# Fitting a nanobody to the helical face of a MerR regulator

This site on a bacterial MerR family transcriptional regulator poses a problem of mixed chemistry. Its helices set valines, leucines and isoleucines beside glutamates, glutamines and arginines, so a binder has to cover greasy patches while leaving the neighboring polar groups with water or a partner.

Target sequence: MIISEVSEKYGMTQDALRYYERVGLIPPVPRKPNGIRDYDDYSCGWIEFIHCMRKTGVPVEVLVEYVQLYQQGSKTKEIRKELLLAELNRLDERIANLQATRKRLASKIENYDDLEKS

Starting nanobody: EVQLQESGGGLVQAGGSLRLSCAASGSTFPPLSTGWYRQAPGKQREVVAVIFARGTIAYVDSVKGRFTISRDNAKNTVYLQMNSLKPEDTAVYYCNVRLFPAPPGGEWGKGTLVTVSS

Each round applies replacements to the working design, the best so far, with residues numbered sequentially along each chain. All structures and outcomes are model predictions, untested by experiment.

## Round 1

The way I see it, Leu32Phe, Ala58His, Tyr59His and Phe100Leu together are a large predicted loss for binding. No reliable pose emerges. In the working design, Leu32 in CDR1 rests on target Glu61, Ala58 in CDR2 on Ile79 and Glu82, and Phe100 in CDR3 on Val23 and Val60, while Tyr59 only grazes Ile79. Several packing surfaces change shape at once, so none can be singled out.

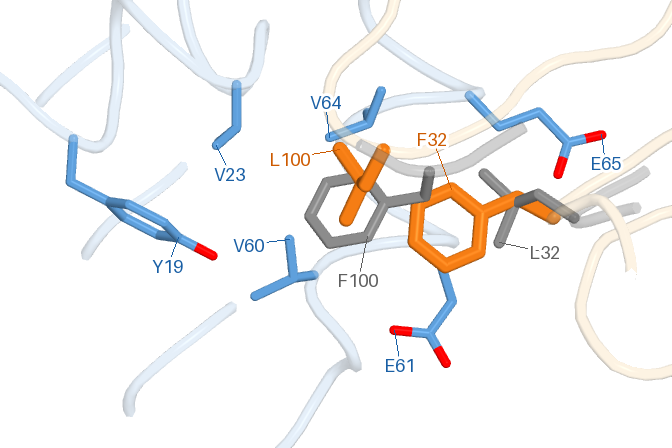
Phe100Leu and Leu32Phe near target Val23, Val60 and Glu61, with old side chains gray, new ones orange and target residues blue. Here and below, any dashes link polar atoms that lie close in one sampled model; the description keeps to bonds found in a majority of the models.

## Round 2

For the binder carrying Arg54Tyr and Phe100Tyr, predicted association is strongly disfavored relative to the working design. The binding mode becomes uncertain. Arg54 in CDR2 lies against target Pro59, Val62 and Arg90 and forms a salt bridge with Glu87, which tyrosine cannot reproduce. Tyr100 may also bring an unwelcome hydroxyl to the target's valines.

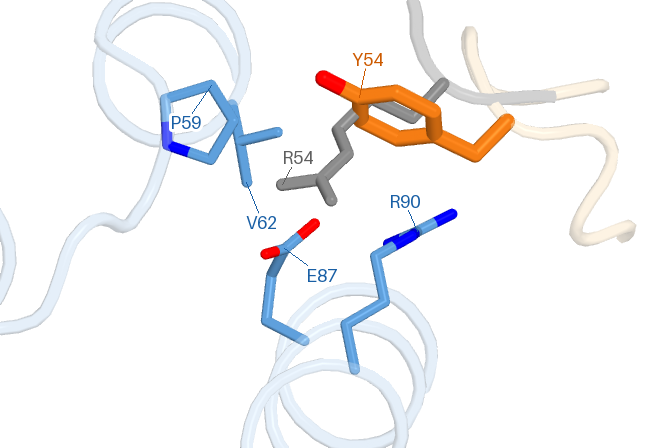
Arg54Tyr with target Pro59, Val62, Glu87 and Arg90.

## Round 3

Introduce Ser33Asn, Val50Ala, Ala58Lys and Gly105Ser, and what you get is a steep decline in predicted binding. The nanobody finds no dependable placement. Ser33 originally hydrogen bonds to target Glu65, and Gly105 skims Gln68. Val50 and Ala58 both cover target Ile79, so shrinking one while making the other long and charged could spoil that patch.

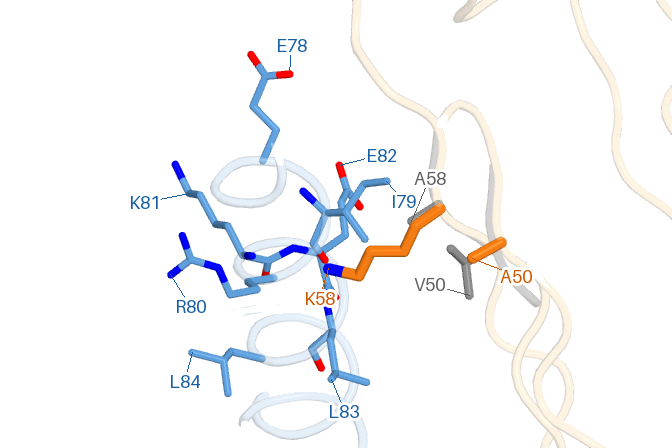
Ala58Lys and Val50Ala near target Ile79 and Glu82, with the variant laid onto the earlier pose.

## Round 4

As I read it, Arg98Ile with Gly106Ser is a large predicted gain for binding. Arg98 in CDR3 touches and hydrogen bonds to target Gln68, whereas Ile98 nestles against Glu65, Gln68 and Leu69. Binder Leu32 and Phe100 now reach target Val64, although Ser33 gives up its hydrogen bond to Glu65.

Broader nonpolar packing plausibly outweighs the lost hydrogen bonds. Position 106 has no lasting target contact before or after, making Ile98 the likelier cause, though it is not tested alone. Both replacements enter the working design.

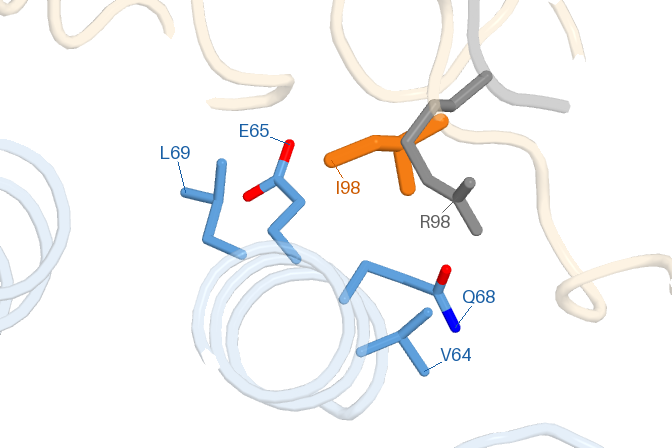
Arg98Ile with target Val64, Glu65, Gln68 and Leu69.

## Round 5

With Ser33Tyr, Thr56Ala, Ile98Tyr and Pro101Tyr, modelled association falls far below that of the working design. No trustworthy pose remains. Bulky rings replace Ser33 against target Glu65, Ile98 against Leu69 and Pro101 against Val23, which may crowd the interface. Alanine also trims the side chain that rests on target Ala86.

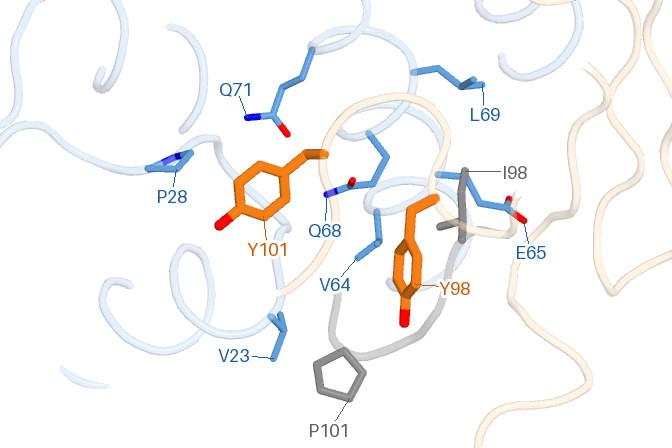
Pro101Tyr and Ile98Tyr near target Val23, Gln68 and Leu69, with the variant laid onto the earlier pose.

## Round 6

Make Leu32Ser, Phe52Lys, Ile98Val and Pro101Ser, and expected binding drops sharply. The complex has no convincing arrangement. Phe52 in CDR2 normally spans target Glu65, Leu69, Ile79 and Leu83, a largely oily surface that would compensate a lysine's charge poorly. The other replacements remove carbon that lay against target Val64, Leu69 and Val23.

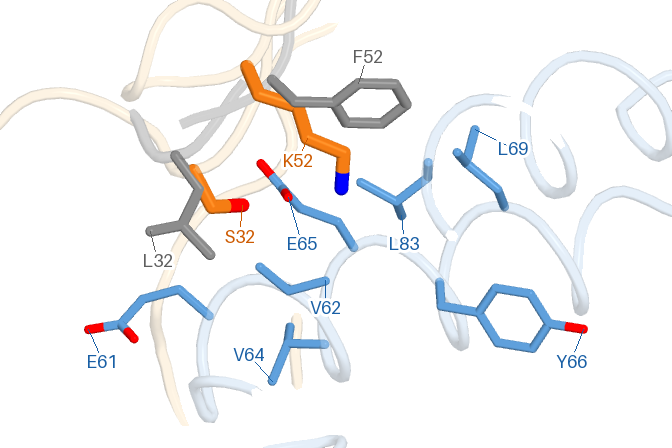
Phe52Lys and Leu32Ser near target Glu61, Glu65, Leu69 and Leu83, with the variant laid onto the earlier pose.

## Round 7

To my eye, Phe52Trp with Phe100Ile is a major predicted loss for binding. The pose is unresolved. Tryptophan may be too large for the space among target Leu69, Ile79 and Leu83, and branched isoleucine may not cover Val23, Val60 and Val64 as a flat ring does. Staying hydrophobic is apparently not enough.

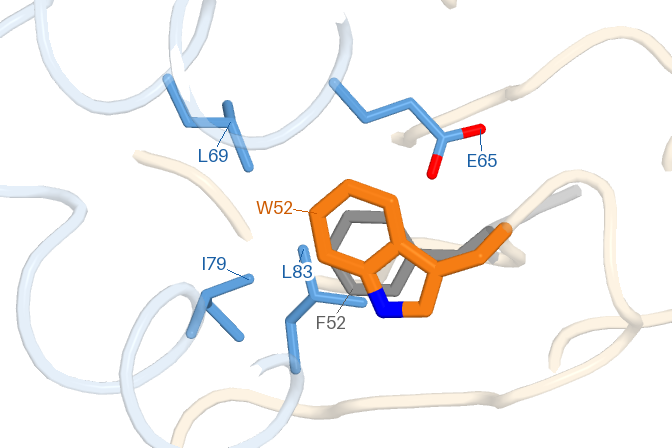
Phe52Trp with target Glu65, Leu69, Ile79 and Leu83.

## Round 8

For the binder with Leu32His, Thr56Ser, Ile98Arg and Phe100Trp, computed association is heavily disfavored. His32 barely reaches target Glu61, and Ser56 only brushes Ala86 and Arg90. Arg98 regains its hydrogen bond to target Gln68 but leaves Glu65 and Leu69, while Trp100 trades Val23 and Val64 for Glu61. Ser33's hydrogen bond to target Glu65 returns, yet seems poor compensation for the lost packing.

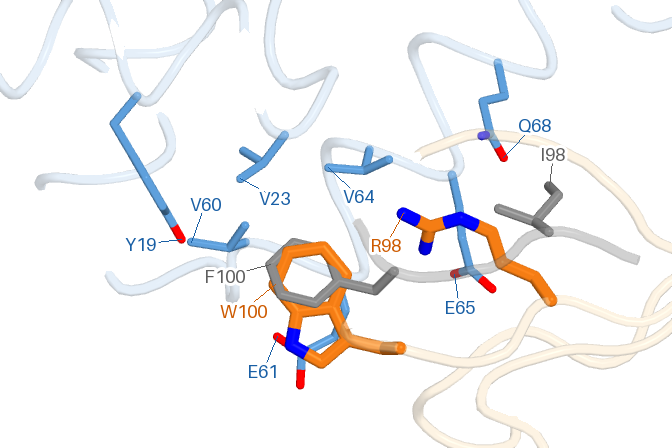
Phe100Trp and Ile98Arg with target Val23, Val60, Glu61, Val64 and Gln68.

## Round 9

Bring in Pro30Arg and Pro101Gly, and the result is an improvement in predicted binding. Pro30 in CDR1 has no steady partner, but Arg30 lies along target Glu61 and forms a salt bridge with it. Gly101 gives up proline's packing on target Val23, just skimming it and Arg22. The new charge pair is the more evident explanation, though a more flexible CDR3 could contribute. Both replacements are carried forward.

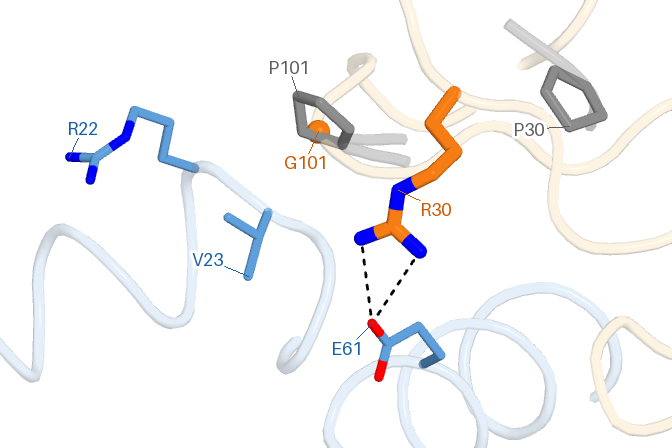
Pro101Gly and Pro30Arg with target Arg22, Val23 and Glu61.

## Round 10

The way I see it, Phe52Trp plus Ile98Asn is a large loss for modelled binding. No pose can be trusted. Phe52 and Ile98 both touch target Glu65 and Leu69, so enlarging one and making the other polar probably disturbs a shared patch.

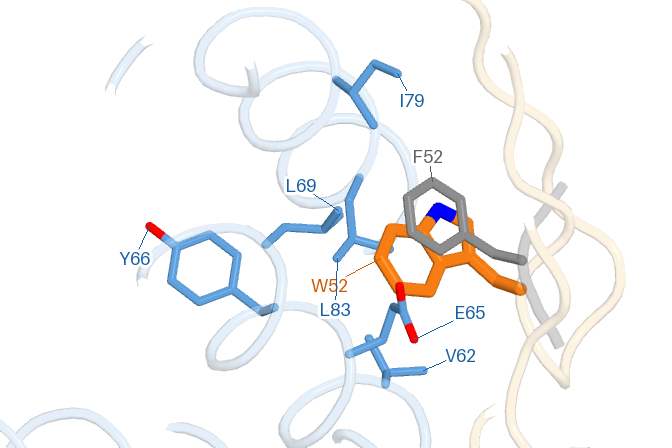
Phe52Trp with target Glu65, Leu69, Ile79 and Leu83.

## Round 11

For the binder carrying Arg54His and Ile98Thr, predicted association is far weaker than for the working design. Its placement is again uncertain. Histidine is shorter than arginine and mostly neutral, making it an unlikely partner for target Glu87. Threonine keeps isoleucine's branching but offers target Leu69 less nonpolar surface.

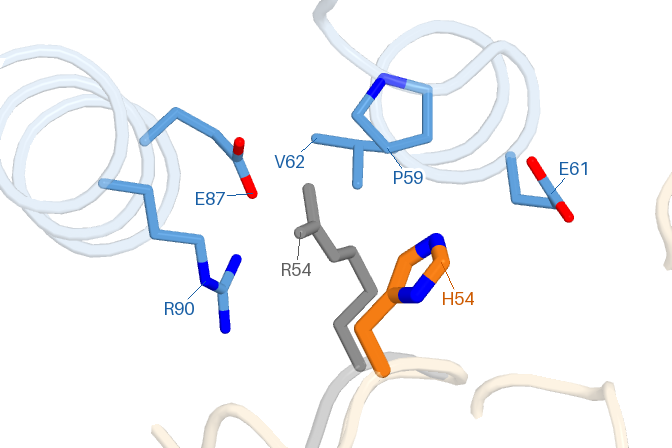
Arg54His with target Pro59, Val62, Glu87 and Arg90.

## Round 12

Introduce Arg54Tyr, Leu99Val, Phe100Trp and Gly101Glu, and predicted binding declines. Tyr54 touches target Pro59 and Glu61 and keeps the backbone hydrogen bond to Arg90, but the Glu87 salt bridge and Val62 contact vanish. Val99 and Glu101 lose their predecessors' faint contacts, and Ile98 leaves target Glu65.

Trp100 retains the target's valines and adds a hydrogen bond to the Val23 backbone, so the missing salt bridge is the likelier liability. Unlike in round 2, tyrosine at 54 is compatible with a defined pose here.

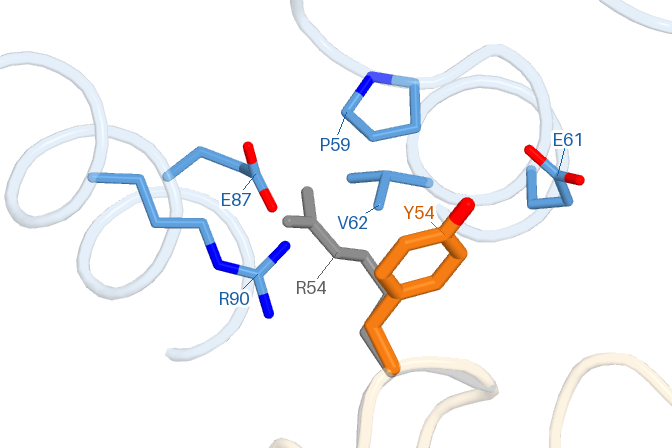
Arg54Tyr with target Pro59, Glu61, Val62, Glu87 and Arg90.

## Round 13

As I read it, Pro31Ile, Ile57Leu, Ala102Ser and Pro104Lys are jointly a predicted gain for binding. Position 31 stays clear of the target, Leu57 begins to graze target Glu82, and Ser102 loses a faint touch on Gln68. Lys104 exchanges proline's packing on target Pro28 for a glancing contact with Gln68. These contacts do not explain the gain, though removing prolines may let the loops settle differently. All four join the working design.

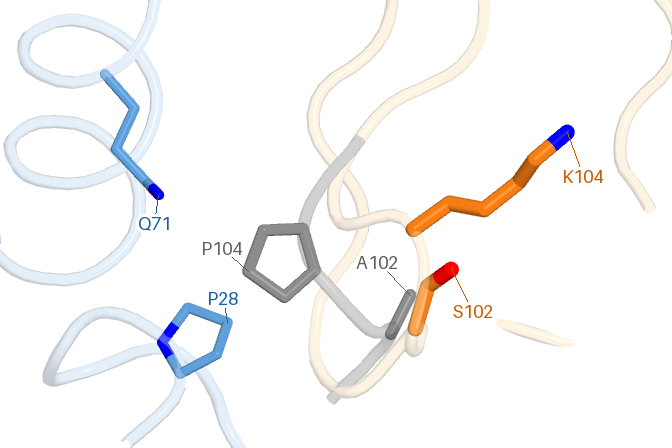
Pro104Lys and Ala102Ser with target Pro28 and Gln71.

## Round 14

With Leu32Asn and Phe100Met, expected association is disfavored relative to the working design. Asn32 hydrogen bonds to the backbone of target Glu61 but loses Val64, and Met100 picks up Glu61 while releasing Val23. Binder Ile98 also slips off target Leu69, and Arg30 no longer lies along Glu61. A new hydrogen bond again seems not to repay thinner hydrophobic coverage.

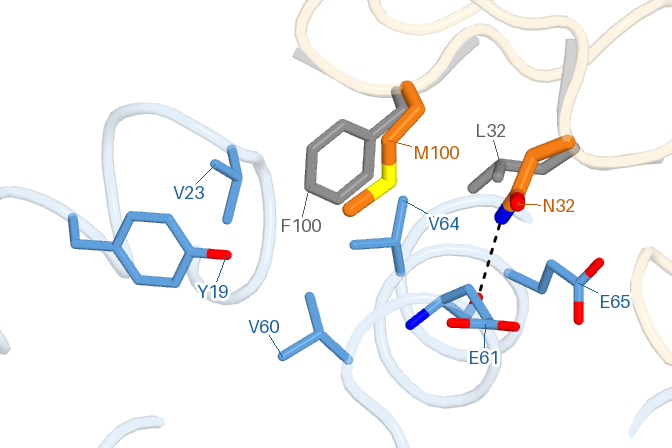
Phe100Met and Leu32Asn with target Val23, Val60, Glu61 and Val64.

## Round 15

Make Ala58Gly and Ile98Arg, and what follows is a steep fall in computed binding. Without its methyl group, position 58 leaves target Glu82 and hardly touches Ile79. Arg98 hydrogen bonds to target Gln68 but misses Leu69. Ser33 recovers its hydrogen bond to target Glu65, while Ala53 loses its backbone bond there and Leu32 parts from Val64. This largely mirrors round 4 in reverse, supporting isoleucine at 98, although Gly58 may share the blame.

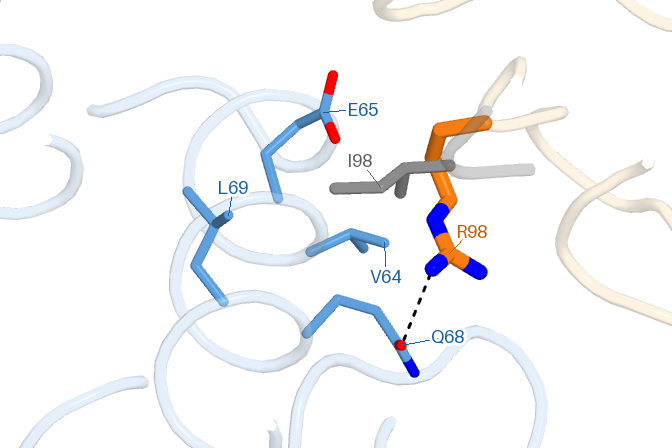
Ile98Arg with target Val64, Glu65, Gln68 and Leu69.

## Round 16

To my eye, Thr56Val, Ala58Val, Tyr59Asn and Phe100Lys add up to a predicted loss for binding. Val56 still rests on target Ala86 but lacks the hydroxyl that bonded to Arg90. Val58 keeps alanine's partners, and Asn59 remains marginal. Lys100 abandons the target's valines, as a charged side chain might, and the bridge from Arg30 to target Glu61 breaks. Any of these losses could contribute.

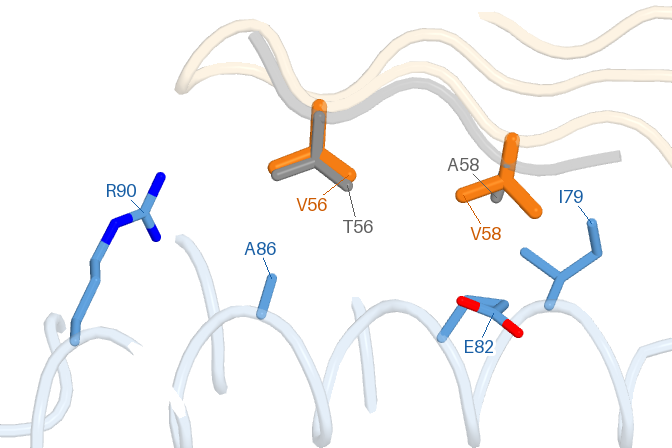
Thr56Val and Ala58Val with target Ile79, Glu82, Ala86 and Arg90.

## Round 17

For the binder carrying Leu32Arg and Ser33Asn, predicted association is less favorable than for the working design. Asn33 hydrogen bonds to target Glu65 and Arg32 forms a salt bridge with Glu61, but Arg30 loses its own. The charge pair thus merely changes hands, while position 32 gives up target Val64 and Glu65 and Ile98 leaves Leu69. That lost packing probably accounts for the decline.

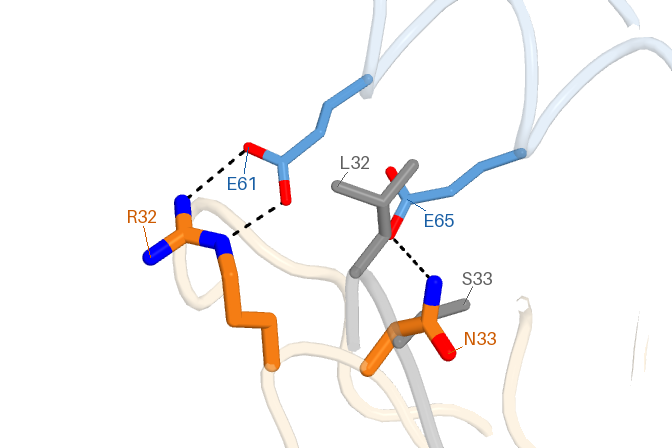
Leu32Arg and Ser33Asn with target Glu61 and Glu65, with the old binder laid onto the new pose.

## What this target wants

The best design comes from round 13 and carries Pro30Arg, Pro31Ile, Ile57Leu, Arg98Ile, Pro101Gly, Ala102Ser, Pro104Lys and Gly106Ser. It is predicted to bind far better than the start, with a confidently modelled interface.

Final nanobody: EVQLQESGGGLVQAGGSLRLSCAASGSTFRILSTGWYRQAPGKQREVVAVIFARGTLAYVDSVKGRFTISRDNAKNTVYLQMNSLKPEDTAVYYCNVILFGSPKGSEWGKGTLVTVSS

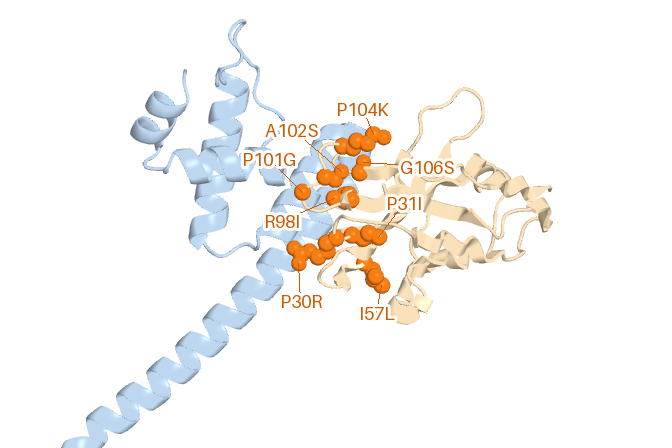
The final complex, with the target pale blue, the binder pale orange and side chains that differ from the start as orange spheres.

The predictions favor a closely fitted hydrophobic center. Binder Phe52 and Ile98 share target Leu69, Phe100 covers Val23, Val60 and Val64, and Leu32 also reaches Val64. Binder Val47, Val50 and Ala58 join Phe52 around target Ile79.

Around that center, they favor matched polar partners: binder Arg30 with target Glu61, Arg54 with Glu87, and Thr56 with Arg90. The framework adds Lys64 with target Glu82 and Tyr37 with Gln72, though neither is varied here.

The predictions argue against resizing Phe52, putting polar or charged side chains at binder positions 32, 98 and 100, and removing the charge at 54. Because every round combines replacements, these preferences are inferences. The most consistent is that a new hydrogen bond or salt bridge looks like a poor trade when it uncovers the target's nonpolar surface.